# An antibody against a Rubritalea S1-like domain

A phenylalanine on a loop, cradled between the antibody's heavy and light chains, was the most distinctive residue of this site. It belonged to the target, an S1-like domain-containing protein from Rubritalea. All structures and effects described here were computed, and none was measured in an experiment.

Target: MKDAPIRTTATITAKRDDGETFIVTLPNGKTSLGHSQIKHKDYRDSLEIGDTVTVEMTPFDFEKARIIPTPAE

Starting antibody Fv: VH: QVQLPESGPRLVKPSETLSLTCSVSGESISNSFYYWTWIRQHPGKGLEWIGNIQYSGTANYSPSLKTRLTISIDTSKNQFYLRLNSATAADTAVYYCARLHVVMDKDRGIYVQFDVWGQGTTVTVSS VL: DIVMTQSPLSLPVTPGEPASISCRSSQSLVRSDGNSYLDWYLQKPGQSPQLLIYLASNRASGVPDRFSGSGSGTYFTLKISRVEAEDVGVYYCMQGFQAPLTFGQGTKVEIK

Numbering runs sequentially along each chain. Each mutant was made from the working design, the best so far, and compared with it.

## 1. Heavy G109S

Heavy G109, in CDR-H3, only grazed target N28 and K30. Serine was predicted to be beneficial, and G109S entered the working design. Its backbone hydrogen-bonded to target N28, heavy R108 settled against target G29 and K30, and heavy M104 gained target T8 while losing P27. Serine is less flexible than glycine and may have steadied the loop in a shape that suited the target.

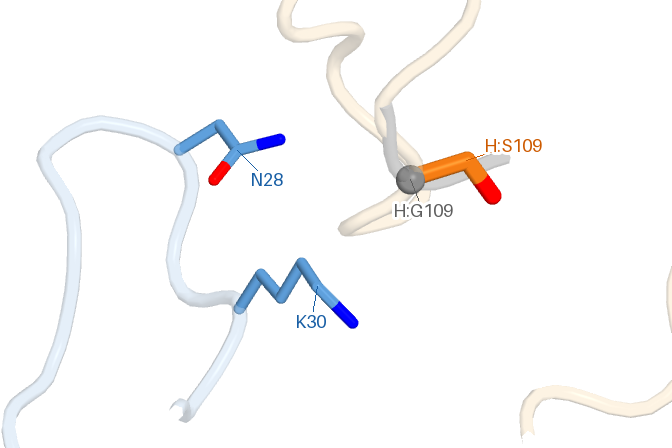
Heavy G109S near target N28 and K30, with the old side chain gray, the new one orange and target residues blue. Throughout, dashed lines are the polar contacts of just the one model drawn; the description keeps to bonds found in a majority of the models.

## 2. Heavy Y35D

Heavy Y35, in CDR-H1, hydrogen-bonded to the backbone of target A4 and lay against A4, I6 and P59. With aspartate, the antibody was far less likely to bind, by the model. No reliable complex emerged. A short, charged side chain probably could neither cover this nonpolar patch nor reach the backbone.

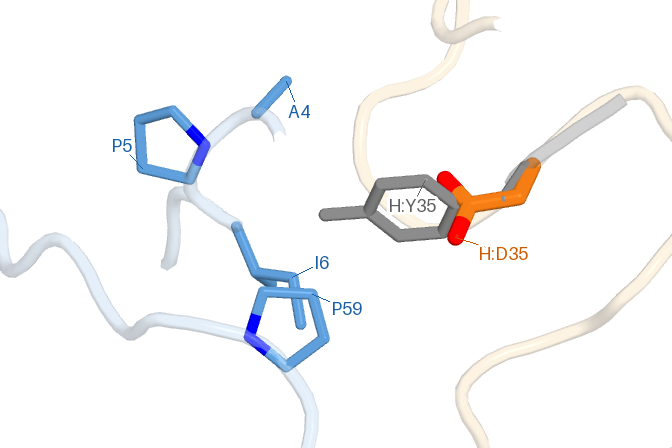
Heavy Y35D with target A4, P5, I6 and P59.

## 3. Heavy Y35F

Phenylalanine removed only the hydroxyl from heavy Y35, the neighbor of target A4, I6 and P59. This substitution was expected to hurt. The ring still met I6 and P59, but both the hydrogen bond and the packing with A4 disappeared, suggesting that the hydroxyl anchored the target's N-terminal segment.

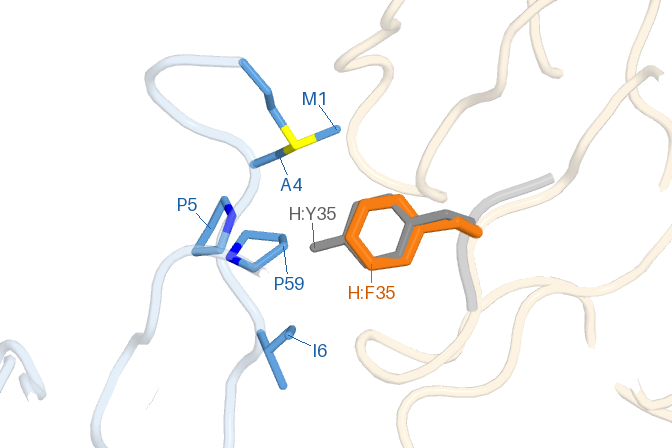
Heavy Y35F with target M1, A4, P5, I6 and P59.

## 4. Heavy Y35M

Methionine offered a flexible, nonpolar chain where heavy Y35 had met target A4, I6 and P59. The mutant came out behind in the prediction. Only the P59 contact survived there, while heavy S32 lost target I6, and heavy F33 and M104 lost target T8. The position seemed to need ring and hydroxyl together.

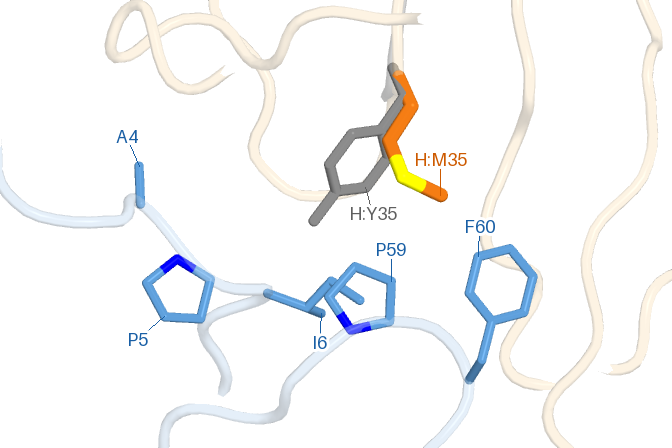
Heavy Y35M with target A4, P5, I6, P59 and F60.

## 5. Heavy Y111F

Heavy Y111, in CDR-H3, had no lasting contact with the target. The phenylalanine mutant was superior by the score and became the working design, now carrying G109S + Y111F. F111 also stayed clear of the target, although heavy T58 gained a contact with target D3. Any benefit was presumably indirect, since the contacts did not explain it.

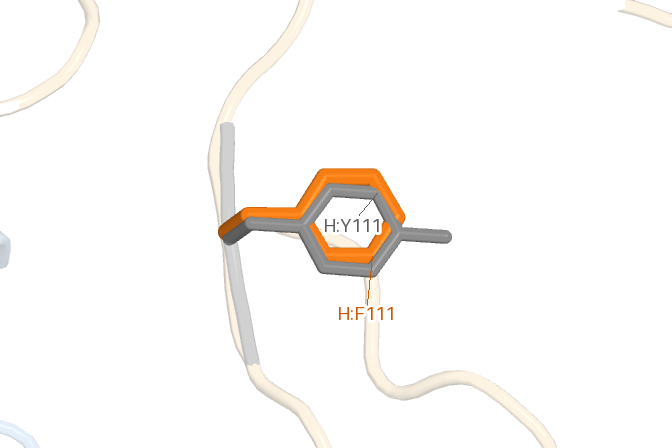
Heavy Y111F, with no target residue close enough to be drawn.

## 6. Light Q98L

Light Q98, in CDR-L3, just brushed target F60. Leucine was predicted to be strongly deleterious. It too only brushed F60. Light S32 gained a hydrogen bond to target E63 and light A99 met F60, while heavy T58 lost target D3. These shifts hardly accounted for so large a setback; glutamine's polar group may have helped shape its own loop.

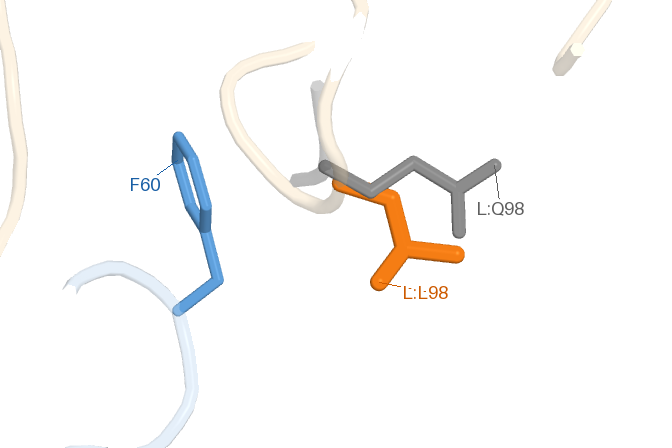
Light Q98L beside target F60.

## 7. Heavy M104T

Heavy M104, in CDR-H3, rested against target T8 and N28. Threonine was expected to hurt badly, and the model could not place this mutant on the target with confidence. Methionine's long, pliable chain probably bridged the strand and loop bearing those residues, a gap too wide for threonine.

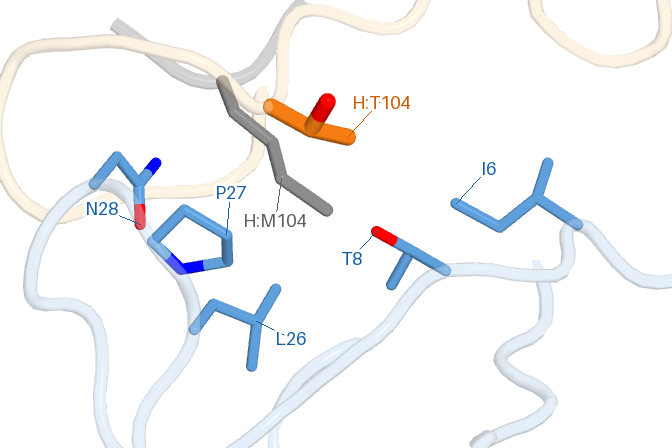
Heavy M104T with target I6, T8, L26, P27 and N28.

## 8. Light Q98V

Valine put a small, branched side chain in place of light Q98, at the fringe of target F60. The result was inferior by the score. Contacts were essentially unchanged and offered no explanation. Neither nonpolar replacement had matched glutamine, which was consistent with a role for its polar group within the antibody.

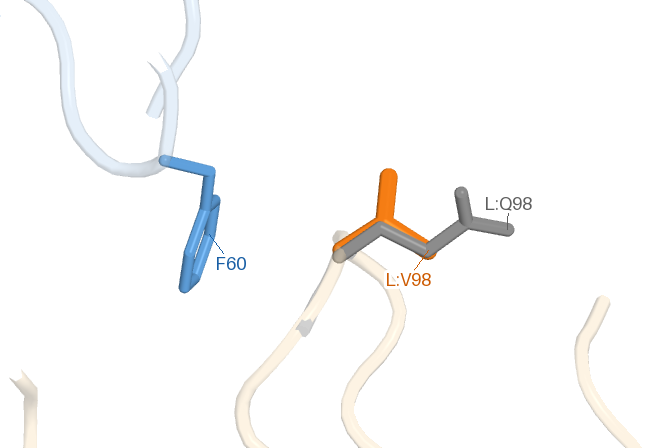
Light Q98V beside target F60.

## 9. Heavy F33L

The ring of heavy F33, in CDR-H1, covered target I6 and T8. Leucine came out far behind in the prediction. It kept I6 but lost T8. Heavy S32 gained packing with target R7, and target D3 traded heavy T58 for heavy N60, but these shifts did not compensate. Spanning both strand residues apparently took a broad ring.

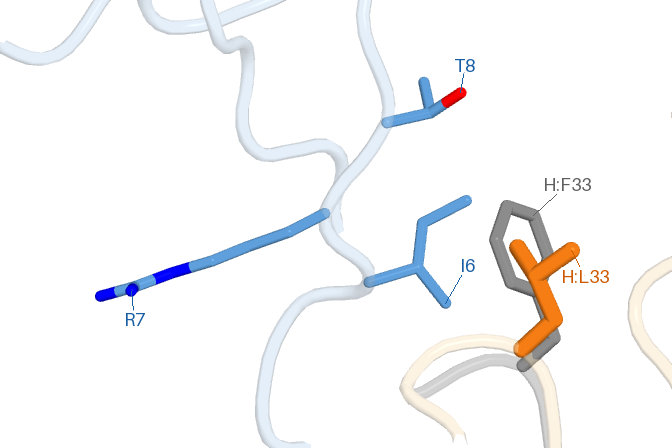
Heavy F33L with target I6, R7 and T8.

## 10. Heavy N60Y

Heavy N60, in CDR-H2, lay against target M1 and hydrogen-bonded to its backbone. Tyrosine was predicted to be deleterious. It made the same kinds of contact with target A4 instead, and heavy Y35 lost its packing there. The larger side chain seemed to give up the target's terminus and compete with Y35.

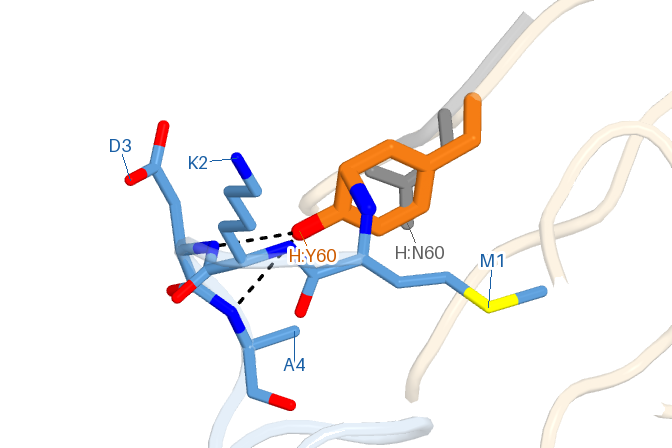
Heavy N60Y with target M1, K2, D3 and A4.

## 11. Heavy S32R

Heavy S32, in CDR-H1, touched target I6 and hydrogen-bonded to the backbone of R7. The arginine mutant was much less likely to bind, by the model, and had no dependable docked arrangement. Its bulk probably prevented a close approach to the strand, and its charge may have been repelled by target R7.

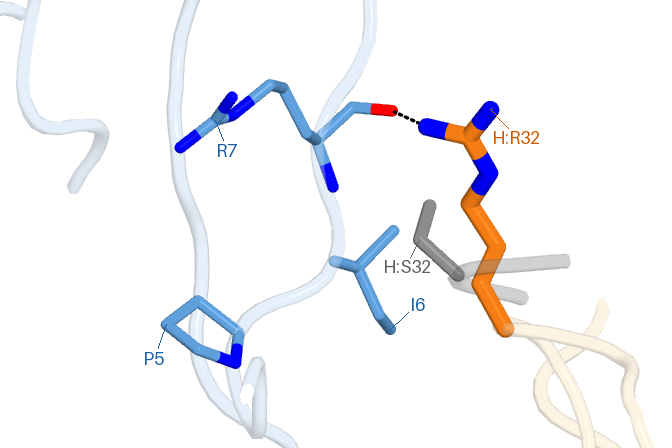
Heavy S32R with target P5, I6 and R7.

## 12. Heavy Q54F

Heavy Q54, in CDR-H2, contacted target A4 and hydrogen-bonded to the backbone of P5. Phenylalanine was expected to hurt. Its ring lay against both residues but could not supply the hydrogen bond. Added nonpolar contact was apparently a poor trade for leaving a backbone carbonyl without its partner.

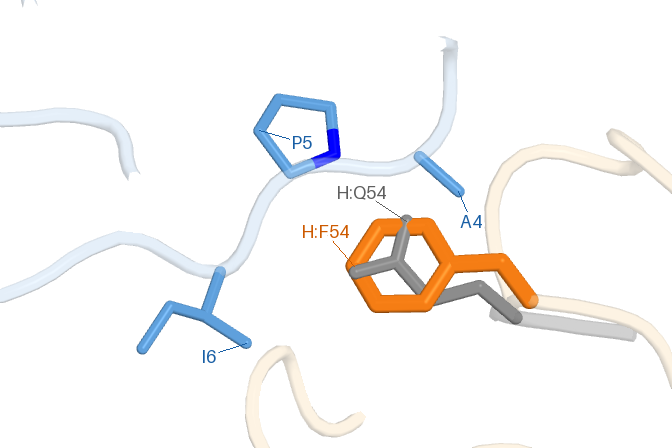
Heavy Q54F with target A4, P5 and I6.

## 13. Heavy F33A

Alanine reduced heavy F33, which covered target I6 and T8, to a methyl group. The substitution was predicted to be severely deleterious, and no trustworthy complex was found. Together with the leucine result, this suggested that the ring's large surface was central to holding the strand.

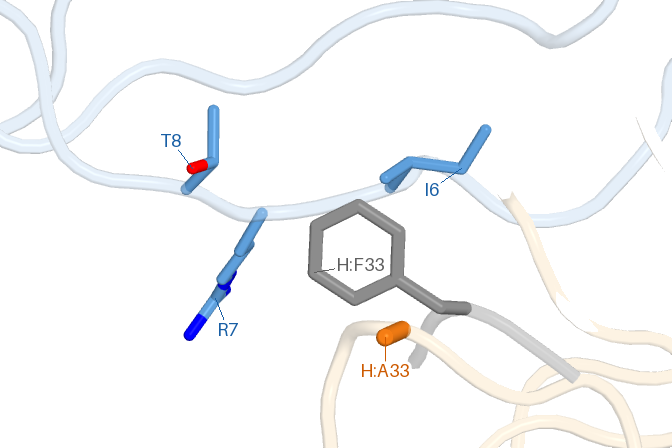
Heavy F33A with target I6, R7 and T8.

## 14. Heavy T58S

Heavy T58, in CDR-H2, nestled against target D3 and A4. Serine came out behind in the prediction. It kept A4 and hydrogen-bonded to the backbone of target K2, while heavy N60 bonded to target D3. Its own contact with D3 was lost, however, so threonine's methyl group may have provided a fit that new hydrogen bonds could not replace.

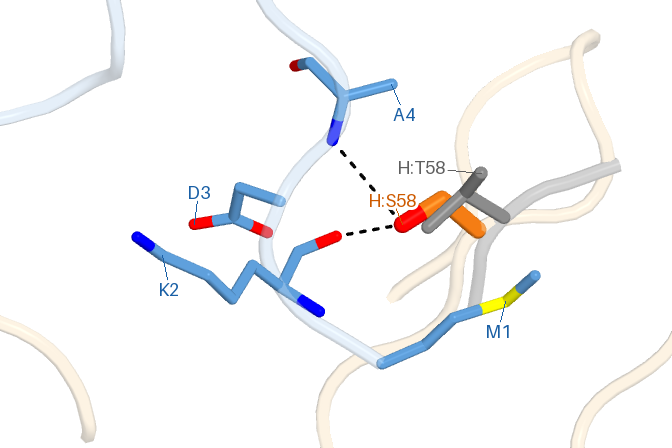
Heavy T58S with target M1, K2, D3 and A4.

## 15. Light G96A

Light G96, in CDR-L3, made only glancing contact with target F60. Alanine was predicted to be neutral, so the working design kept glycine. Contact with F60 remained marginal. There seemed to be room for a methyl group but little for it to do.

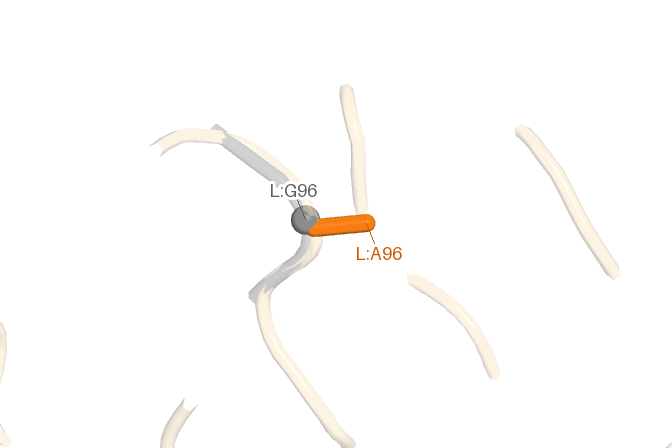
Light G96A, with no target residue close enough to be drawn.

## 16. Heavy T58L

Leucine brought a larger, wholly nonpolar side chain to heavy T58, beside target D3 and A4. This mutant was inferior by the score. Like serine, leucine retained A4 but lost D3. Threonine's compact, branched shape appeared to fit better than either a smaller or a larger residue.

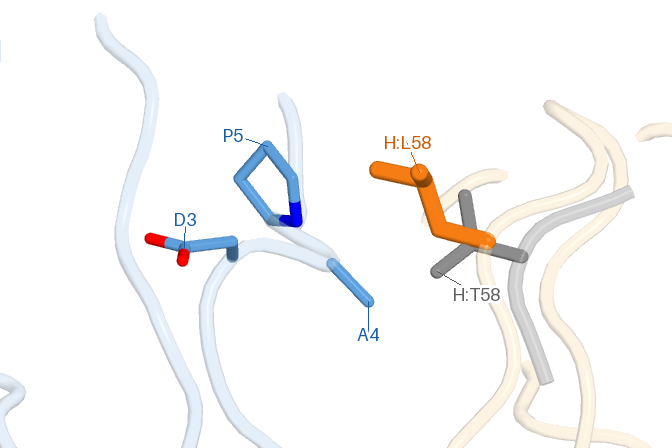
Heavy T58L with target D3, A4 and P5.

## 17. Heavy S109I

Heavy S109 hydrogen-bonded through its backbone to target N28. Isoleucine was expected to hurt greatly. The bond persisted, light A99 gained target F60 and heavy T58 lost target D3, changes that did little to explain the drop. A bulky, branched side chain may have strained a loop that accommodated serine well.

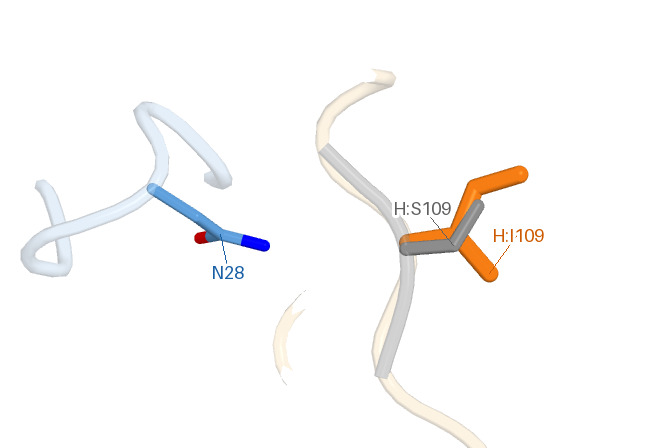
Heavy S109I beside target N28.

## The resulting design

The best design carried heavy G109S + Y111F, both in CDR-H3. It came out far ahead of the starting antibody in the prediction, although its modelled interface was only moderately certain.

Final sequence: VH: QVQLPESGPRLVKPSETLSLTCSVSGESISNSFYYWTWIRQHPGKGLEWIGNIQYSGTANYSPSLKTRLTISIDTSKNQFYLRLNSATAADTAVYYCARLHVVMDKDRSIFVQFDVWGQGTTVTVSS VL: DIVMTQSPLSLPVTPGEPASISCRSSQSLVRSDGNSYLDWYLQKPGQSPQLLIYLASNRASGVPDRFSGSGSGTYFTLKISRVEAEDVGVYYCMQGFQAPLTFGQGTKVEIK

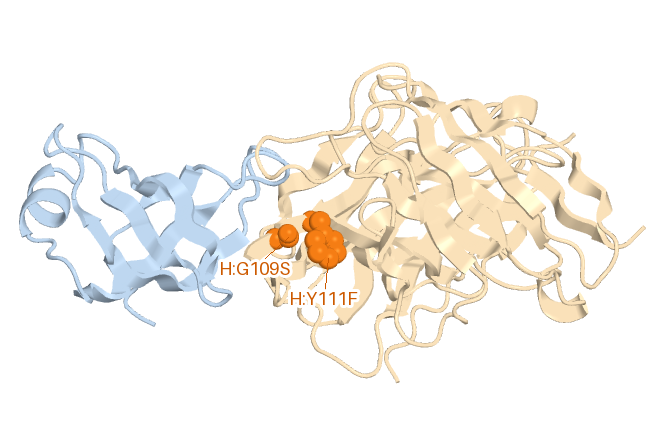
The whole final complex, with the target pale blue, the antibody pale orange and the side chains that differ from the start as orange spheres.

## What the target wants

Along the target's N-terminal segment and first strand, the predictions favored a large ring at heavy 33 over I6 and T8, and tyrosine at heavy 35 for both packing and a backbone hydrogen bond. They also favored serine at heavy 32, glutamine at heavy 54 and asparagine at heavy 60, each bonding to the target's backbone, with threonine at heavy 58 against D3 and A4.

Around target N28, they favored long methionine at heavy 104 and small serine at heavy 109. Phenylalanine at heavy 111 and glutamine at light 98 were preferred despite little or no direct contact. Target F60 was held by heavy V112 and light R31 and L101, and target F62 by heavy V102 and I110, though none of these antibody positions was varied.

The changes to avoid, by these predictions, were shrinking heavy 33 or 104, removing the hydroxyl or ring at heavy 35, adding bulk at heavy 32, 60 or 109, resizing heavy 58, and making heavy 54 or light 98 nonpolar.